Nanobody variants against a bacterial DUF7793 protein

A phenylalanine sits among lysines and glutamates on a helical stretch of the target, a bacterial DUF7793 domain-containing protein. Nearby strand and loop residues complete the site. Every structure here is predicted, and every change in binding is computed from those structures rather than measured.

Target sequence: MKTYKLSFGIITILKANLAEVIIDDGVVLDMKMVKEYHTFLIEKLEVPFFLLINKKYSYTYTFEAQKSIVNKNIVKAMAVVTHAYVSKLATDVLINMNRDNGWNIKMFKSREEALEWLENQA

Starting nanobody: EVQLVESGGGLVKPGGSLRLSCAASGFTLSDRLMAWFRQAPGKEREFVSAIFRNGYITYADSVKGRFTISRDNAKNSLYLQMNSLRAEDTAVYYCAAKRPDYYNLYEVDAYAYWGQGTLVTVSS

Predicted starting complex, target first:
């Protein structure tokens, strides 16, 4: 298990095809960060892979970044862990805005439940 | 000594095709992310396409569907098949090998080794 510091936060490689993502507090994800993010994941993980999005901090997206943040050609499933009601609402909005894109994504209150769900998506 | 040597550039009419080659020496090409960049007169060097160590391929939007990147590990060589060429594709094309632990593949700073370039001119 190895943790990497990137421009927007940290990514921890949990398995060959599974990573945990924590975005730093106050980040506004833009297309430069999205490109860095996708390049890192493709280089470090077996494709297709699973993501655990751990929303430990508050962050947001530019319009272009929110449409591009998920590359479904490389991601098989995403579990989003929300720790605050505001984070849950923001995640609901993001999912709803992109519902026609066929994202395999689910929200959880606990990291343990999120990991269990991802294992069943294998 | 690491070297990248591009070839295959030339003059071609709009709608034509060219195949660029990049011969690598001093390292195993399949051990690195390899990319093509291009630089038009008066412009900055811009990303064209990349092939990852694991074989994943990505293209700039402006060339997607017209250009095909590939590699031949036995010949330690990288290729760019360019079809349906347009005047806007006129540039010096560069082969590049990515630095480890730099994760913005679209920026020149992510690349440790560069070839000298090969000129592609698309003109009537």
């Amino acid at each position: 298990m190895k943790t990497y510091k990137l421009s927007f936060g940290i990514i921890t490689i949990l398995k060959a095809n599974l990573a945990e993502v924590i975005i730093d507090d106050g980040v506004v994800l833009d297309m430069k960060m999205v490109k860095e993010y996708h390049t890192f994941l493709i280089e470090k993980l077996e494709v297709p892979f699973f993501l655990l999005i751990n929303k430990k901090y508050s962050y947001t997206y530019t319009f272009e970044a929110q449409k591009s943040i998920v590359n479904k050609n490389i991601v098989k499933a995403m579990a989003v862990v929300t720790h605050a009601y505001v984070s849950k609402l923001a995640t609901d909005v993001l999912i709803n805005m992109n519902r026609d894109n066929g994202w395999n994504i689910k929200m959880f209150k606990s990291r343990e439940e999120a990991l269990e769900w991802l294992e069943n998506q294998a | 000594e690491v070297q990248l040597v591009e070839s295959g550039g030339g003059l071609v009419k709009p709608g034509g095709s060219l195949r660029l080659s990049c011969a690598a020496s001093g390292f195993t090409l399949s051990d690195r992310l390899m990319a093509w960049f291009r630089q038009a007169p008066g412009k900055e060097r811009e990303f064209v396409s990349a092939i990852f160590r694991n074989g994943y391929i990505t293209y700039a939007d402006s060339v997607k569907g017209r250009f095909t990147i590939s590699r031949d590990n036995a010949k330690n060589s990288l290729y760019l098949q360019m079809n349906s060429l347009r005047a806007e594709d006129t540039a010096v094309y560069y082969c590049a090998a990515k630095r480890p632990d730099y994760y913005n593949l679209y920026e020149v700073d992510a690349y440790a080794y560069w070839g000298q370039g090969t000129l592609v001119t698309v003109s009537s």

Numbering is sequential along each chain, with no antibody scheme, and all mutations are in the binder. At the start, its CDR2 residues F52, N54 and Y56 gather around target I42. In CDR3, Y103 lies against target F40, while K98, D101 and E107 form salt bridges with target E43, K44 and K32, respectively. This design is the current lead until another outranks it.

F52->T + Y103->W + L105->G ranks far worse than the start. Originally, F52 rests on target T39, I42 and E43, Y103 on target L6, F40, E43 and K44, and L105 on target T39. The variant cannot be placed reliably, so lost packing and a bulkier ring are both possible causes.

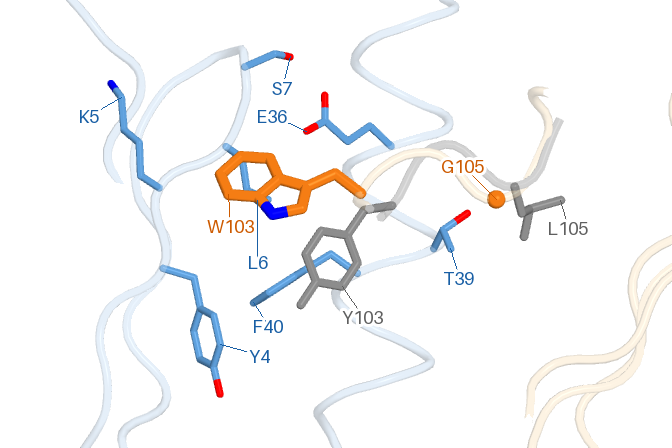
Y103->W + L105->G overlaid on the earlier pose near target L6, T39 and F40, with old side chains gray, new ones orange and target residues blue. Dashes in these pictures mark polar contacts in a single prediction; the text counts only contacts that most of the models share.

E107->Y is predicted to bind worse. The glutamate pairs with target K32, whereas the tyrosine design has no dependable pose. Losing a negative charge opposite that lysine is a plausible cost.

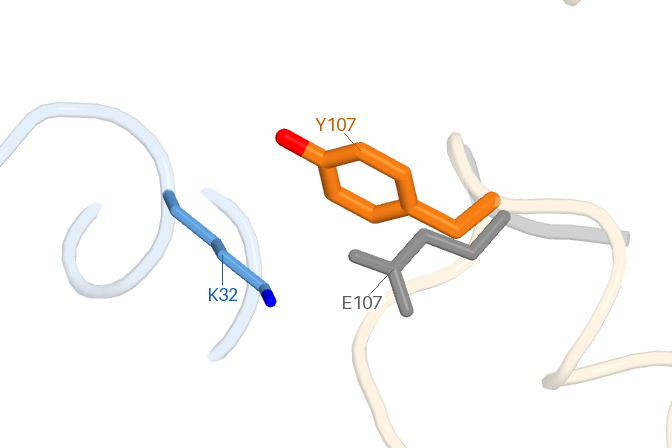
E107->Y beside target K32.

F52->Y + A112->L ranks better and becomes the current lead. Y52 covers target T39, I42 and E43 just as phenylalanine does, and position 112 makes no stable target contact before or after. A hydroxyl may suit this partly polar patch, but the contacts neither explain the gain nor separate the mutations.

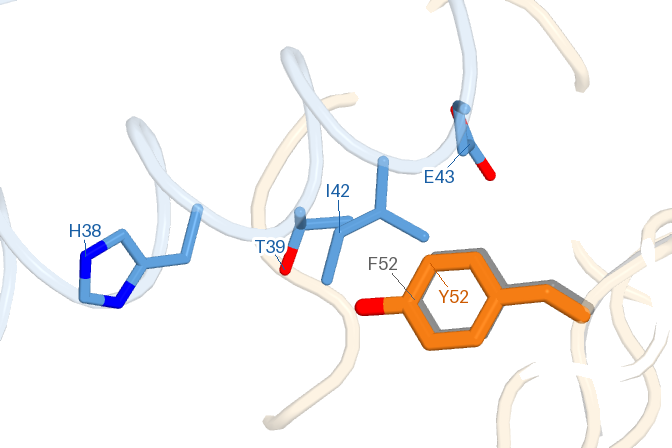
F52->Y with target H38, T39, I42 and E43.

Y56->I is computed to be favorable and is carried forward. Tyrosine lies against target I42 and I74; isoleucine keeps target I42 and meets target V47 instead. A branched hydrocarbon plausibly fits well among these aliphatic side chains.

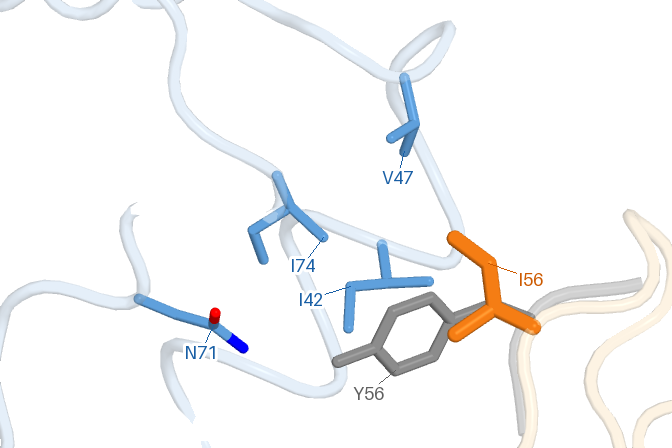
Y56->I among target I42, V47, N71 and I74.

I56->Y + Y102->K + L105->A is predicted to bind better, making it the current lead. The restored Y56 returns to target I42 and I74 and hydrogen-bonds to target N71. K102 grazes target E43, where Y102 had no lasting contact. A105 keeps the packing against target T39 and adds a backbone hydrogen bond to it, while Y103 leaves target K44. The smaller alanine may let the loop approach more closely, though its contribution is not isolated.

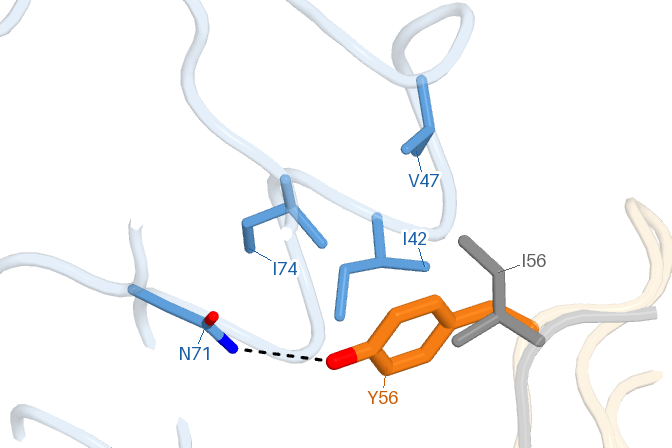
I56->Y among target I42, V47, N71 and I74.

Y103->Q ranks worse than this new lead. The tyrosine lies on target L6 and F40, with a backbone hydrogen bond to target T39, whereas glutamine rests only against target E36. A flexible amide seems a poor replacement for a ring on this hydrophobic patch.

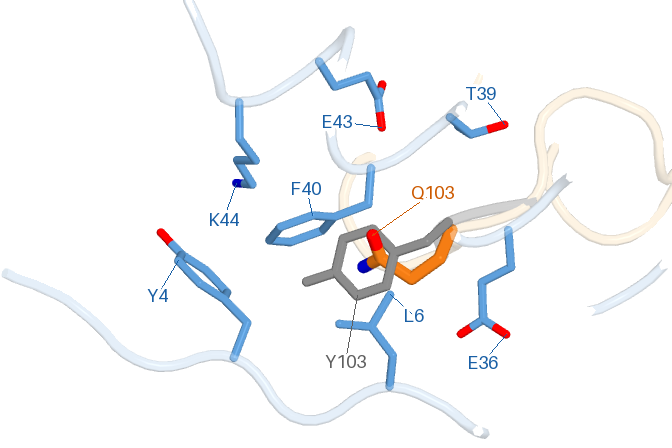
Y103->Q near target L6, E36, T39 and F40.

Y103->G + Y106->W is computed to be strongly unfavorable. Glycine removes the ring covering target L6 and F40, and tryptophan enlarges the one against target K35. No trustworthy pose emerges, and either change could contribute.

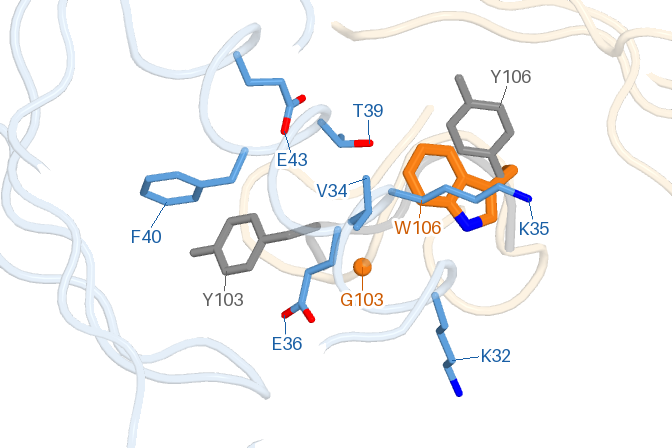
Y103->G + Y106->W overlaid on the earlier pose near target K35, T39 and F40.

A105->T is predicted to bind far worse. Threonine still touches and hydrogen-bonds to target T39, but elsewhere N104 loses its hold on target K32 and K35, and binder L33 leaves target E43. Y103 gains packing against target T39 and K44 without making up the difference. The branched side chain may push the loop out of its close fit.

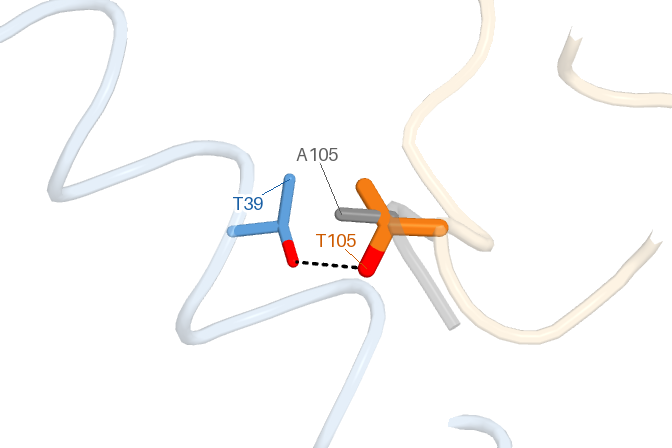
A105->T beside target T39.

L33->A + Y52->L + N104->T ranks far worse. In the current lead, L33 and Y52 both meet target E43, while N104 hydrogen-bonds to the backbone of target K32 and lies along target K35 and E36. The mutations alter every CDR at once, and without a reliable pose the loss cannot be traced.

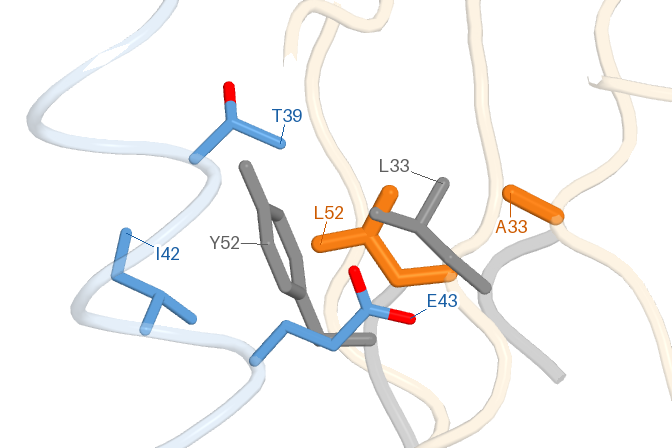
Y52->L + L33->A near target T39, I42 and E43.

Y52->F + Y56->F + Y103->F is computed to be unfavorable. Each ring keeps its packing partners, and position 103 keeps its backbone bond to target T39. The visible loss is the hydrogen bond from Y56 to target N71, although any of the missing hydroxyls could matter.

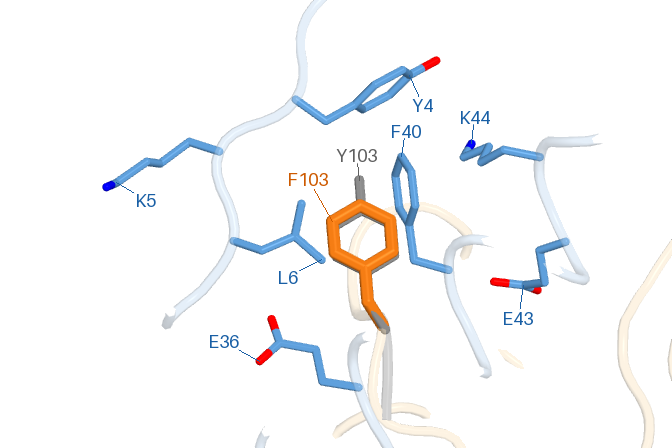
Y103->F near target Y4, L6 and F40.

N104->D ranks worse. Aspartate stays against target E36 but gives up the bond to the target K32 backbone and the packing on target K35. Unlike asparagine, its side chain cannot donate a hydrogen bond to a carbonyl, and its charge may be unwelcome beside a glutamate.

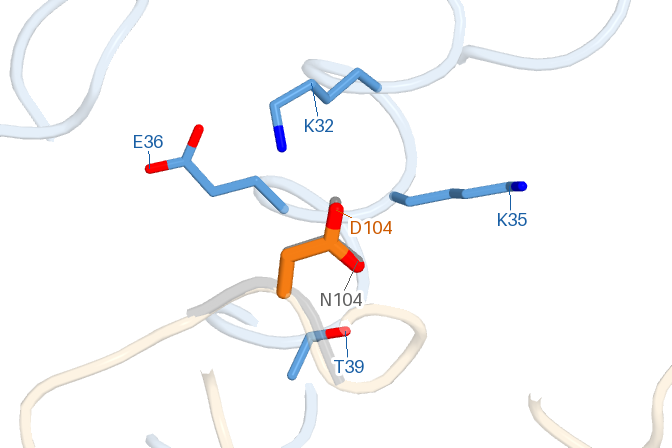
N104->D with target K32, K35, E36 and T39.

Y103->L + N104->Y + E107->Y is predicted to bind far worse. It replaces the ring on target L6 and F40, the amide bonded to target K32, and a glutamate that now only brushes that lysine. The variant's placement is uncertain, but the result agrees with the losses from single mutations at these positions.

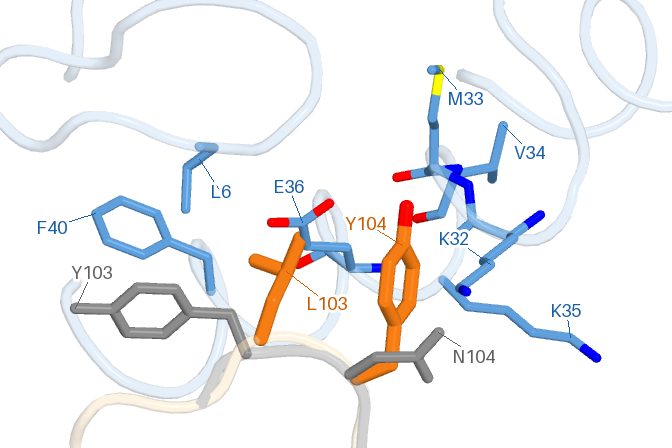
Y103->L + N104->Y overlaid on the earlier pose near target L6, K32, K35 and F40.

L33->Q + Y52->F + Y103->K also ranks far worse. The original residues cover target E43, its neighbors and the L6 and F40 patch; the new ones yield no credible pose. Putting a charge on that hydrophobic patch is one likely burden, though it is not tested alone.

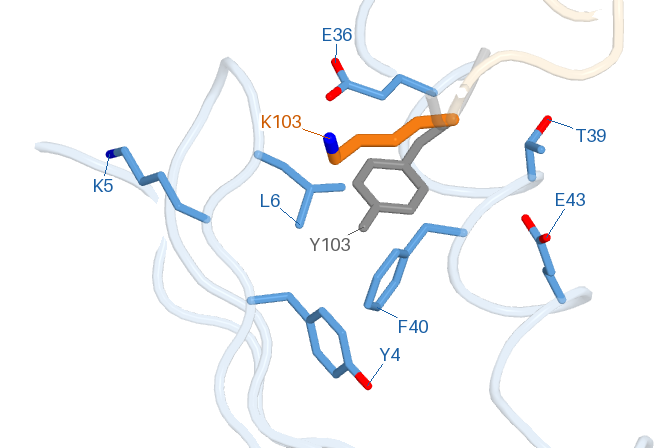
Y103->K near target L6, T39, F40 and E43.

Y52->H + N54->F + E107->W is computed to be highly unfavorable. Phenylalanine cannot reproduce the side-chain hydrogen bond from N54 to the backbone of target I42. Histidine offers that part of the helix a smaller ring, and tryptophan removes the charge near target K32. With no settled pose, these remain chemical inferences.

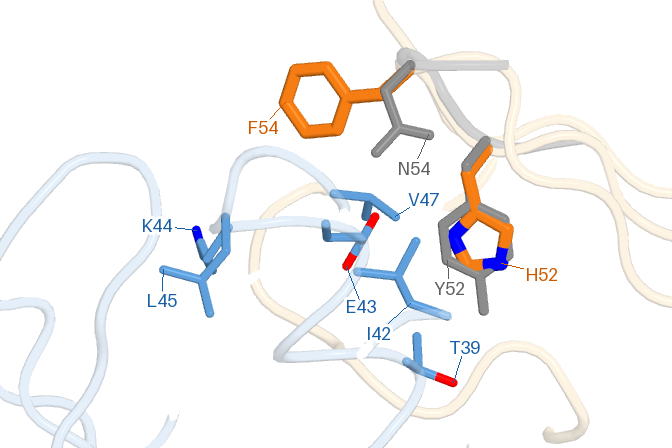
Y52->H + N54->F overlaid on the earlier pose near target T39, I42 and E43.

L33->Y + K98->R + Y103->K ranks far below the current lead. L33 and K98 both press against target E43, the lysine also forming a salt bridge. Arginine preserves the charge, but larger residues may crowd this spot, and position 103 again loses its ring. The new arrangement is too uncertain to distinguish these causes.

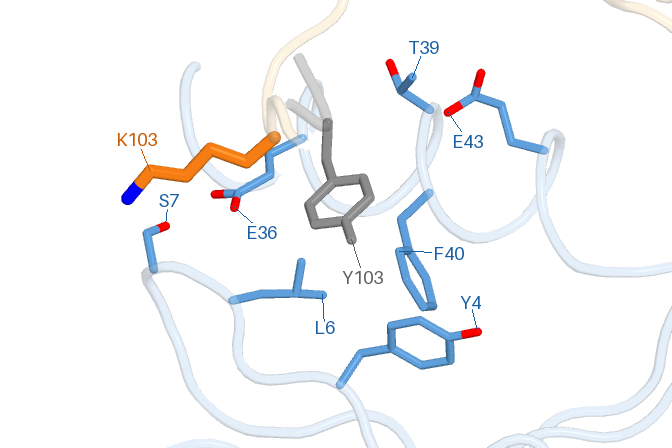
Y103->K overlaid on the earlier pose near target L6, F40 and E43.

K102->N is predicted to bind worse. Lysine only skims target E43, while asparagine hydrogen-bonds to the backbone of target K5 and settles on target L6 and F40. Y103, however, loses that same patch and its backbone bond to target T39. The new contacts apparently displace more valuable ones.

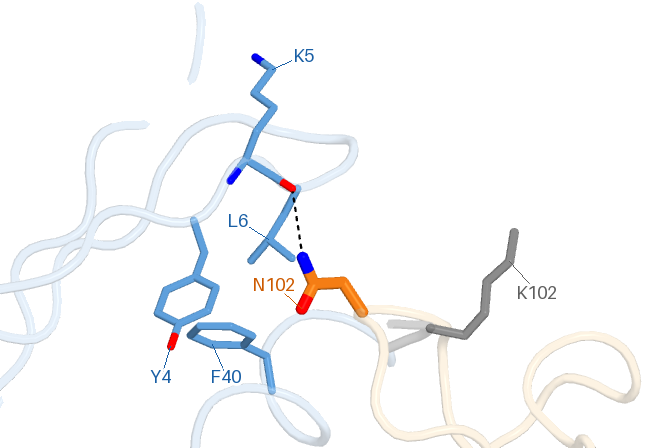
K102->N with target Y4, K5, L6 and F40.

Y52->F + N104->D ranks far worse. F52 retains the packing on target T39, I42 and E43, but D104 scarcely reaches target K32, K35 and E36, and A105 loses its backbone bond to target T39. Y103 picks up target K44. The drop exceeds that of N104->D alone, suggesting that the Y52 hydroxyl helps, at least in this setting.

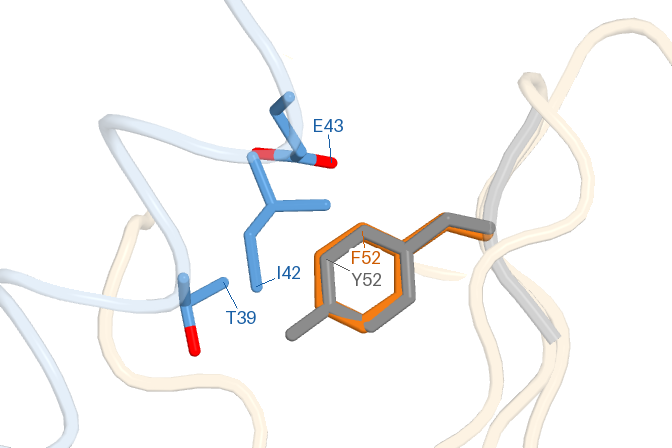
Y52->F beside target T39, I42 and E43.

Y56->L + A105->G is computed to be unfavorable. Leucine keeps target I42 but loses target I74 and N71. Glycine preserves the backbone bond to target T39 without alanine's packing, and Y103 loses its own bond to that threonine. Reduced contact at either mutated position could explain the decline.

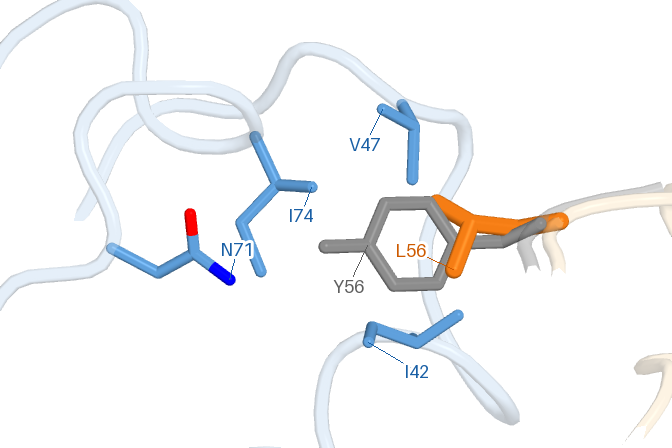
Y56->L among target I42, V47, N71 and I74.

The best design overall is the fifth, which carries F52->Y + Y102->K + L105->A + A112->L relative to the start, with position 56 back at tyrosine. It ranks far better than the start, and its interface is predicted with confidence.

Final sequence: EVQLVESGGGLVKPGGSLRLSCAASGFTLSDRLMAWFRQAPGKEREFVSAIYRNGYITYADSVKGRFTISRDNAKNSLYLQMNSLRAEDTAVYYCAAKRPDKYNAYEVDAYLYWGQGTLVTVSS

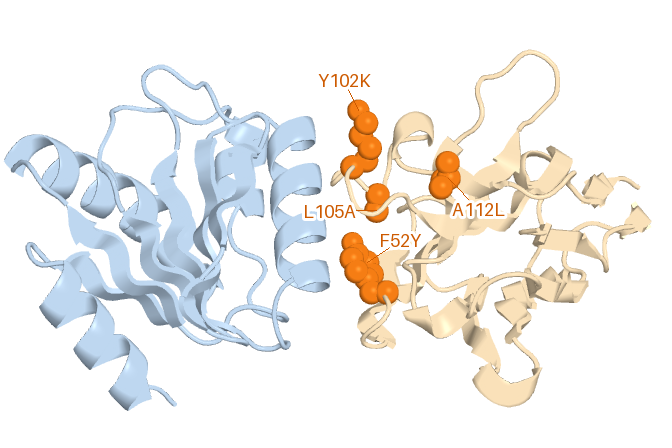
The whole final complex, with the target pale blue, the binder pale orange and side chains that differ from the start as orange spheres.

The predictions favor a binder whose CDR3 lies close along the target helix. That means an aromatic ring at 103 over target L6 and F40, asparagine at 104 to bond with the target K32 backbone, and alanine at 105 against target T39. Y106 adds packing on target K35, and glutamate at 107 is preferred to tyrosine near target K32.

Farther along the helix, they favor tyrosine at 52 across target T39, I42 and E43. Position 56 accommodates isoleucine reaching target V47 or tyrosine reaching target I74 and N71. N54 bonds to the target I42 backbone, and L33 and K98 hold target E43; keeping these binder residues is prudent, although they are varied only in combinations.

The changes predicted to weaken binding include removing the ring at 103, placing an acid at 104 and putting threonine at 105. A new contact is also best avoided when it displaces Y103 from its patch, as asparagine at 102 does.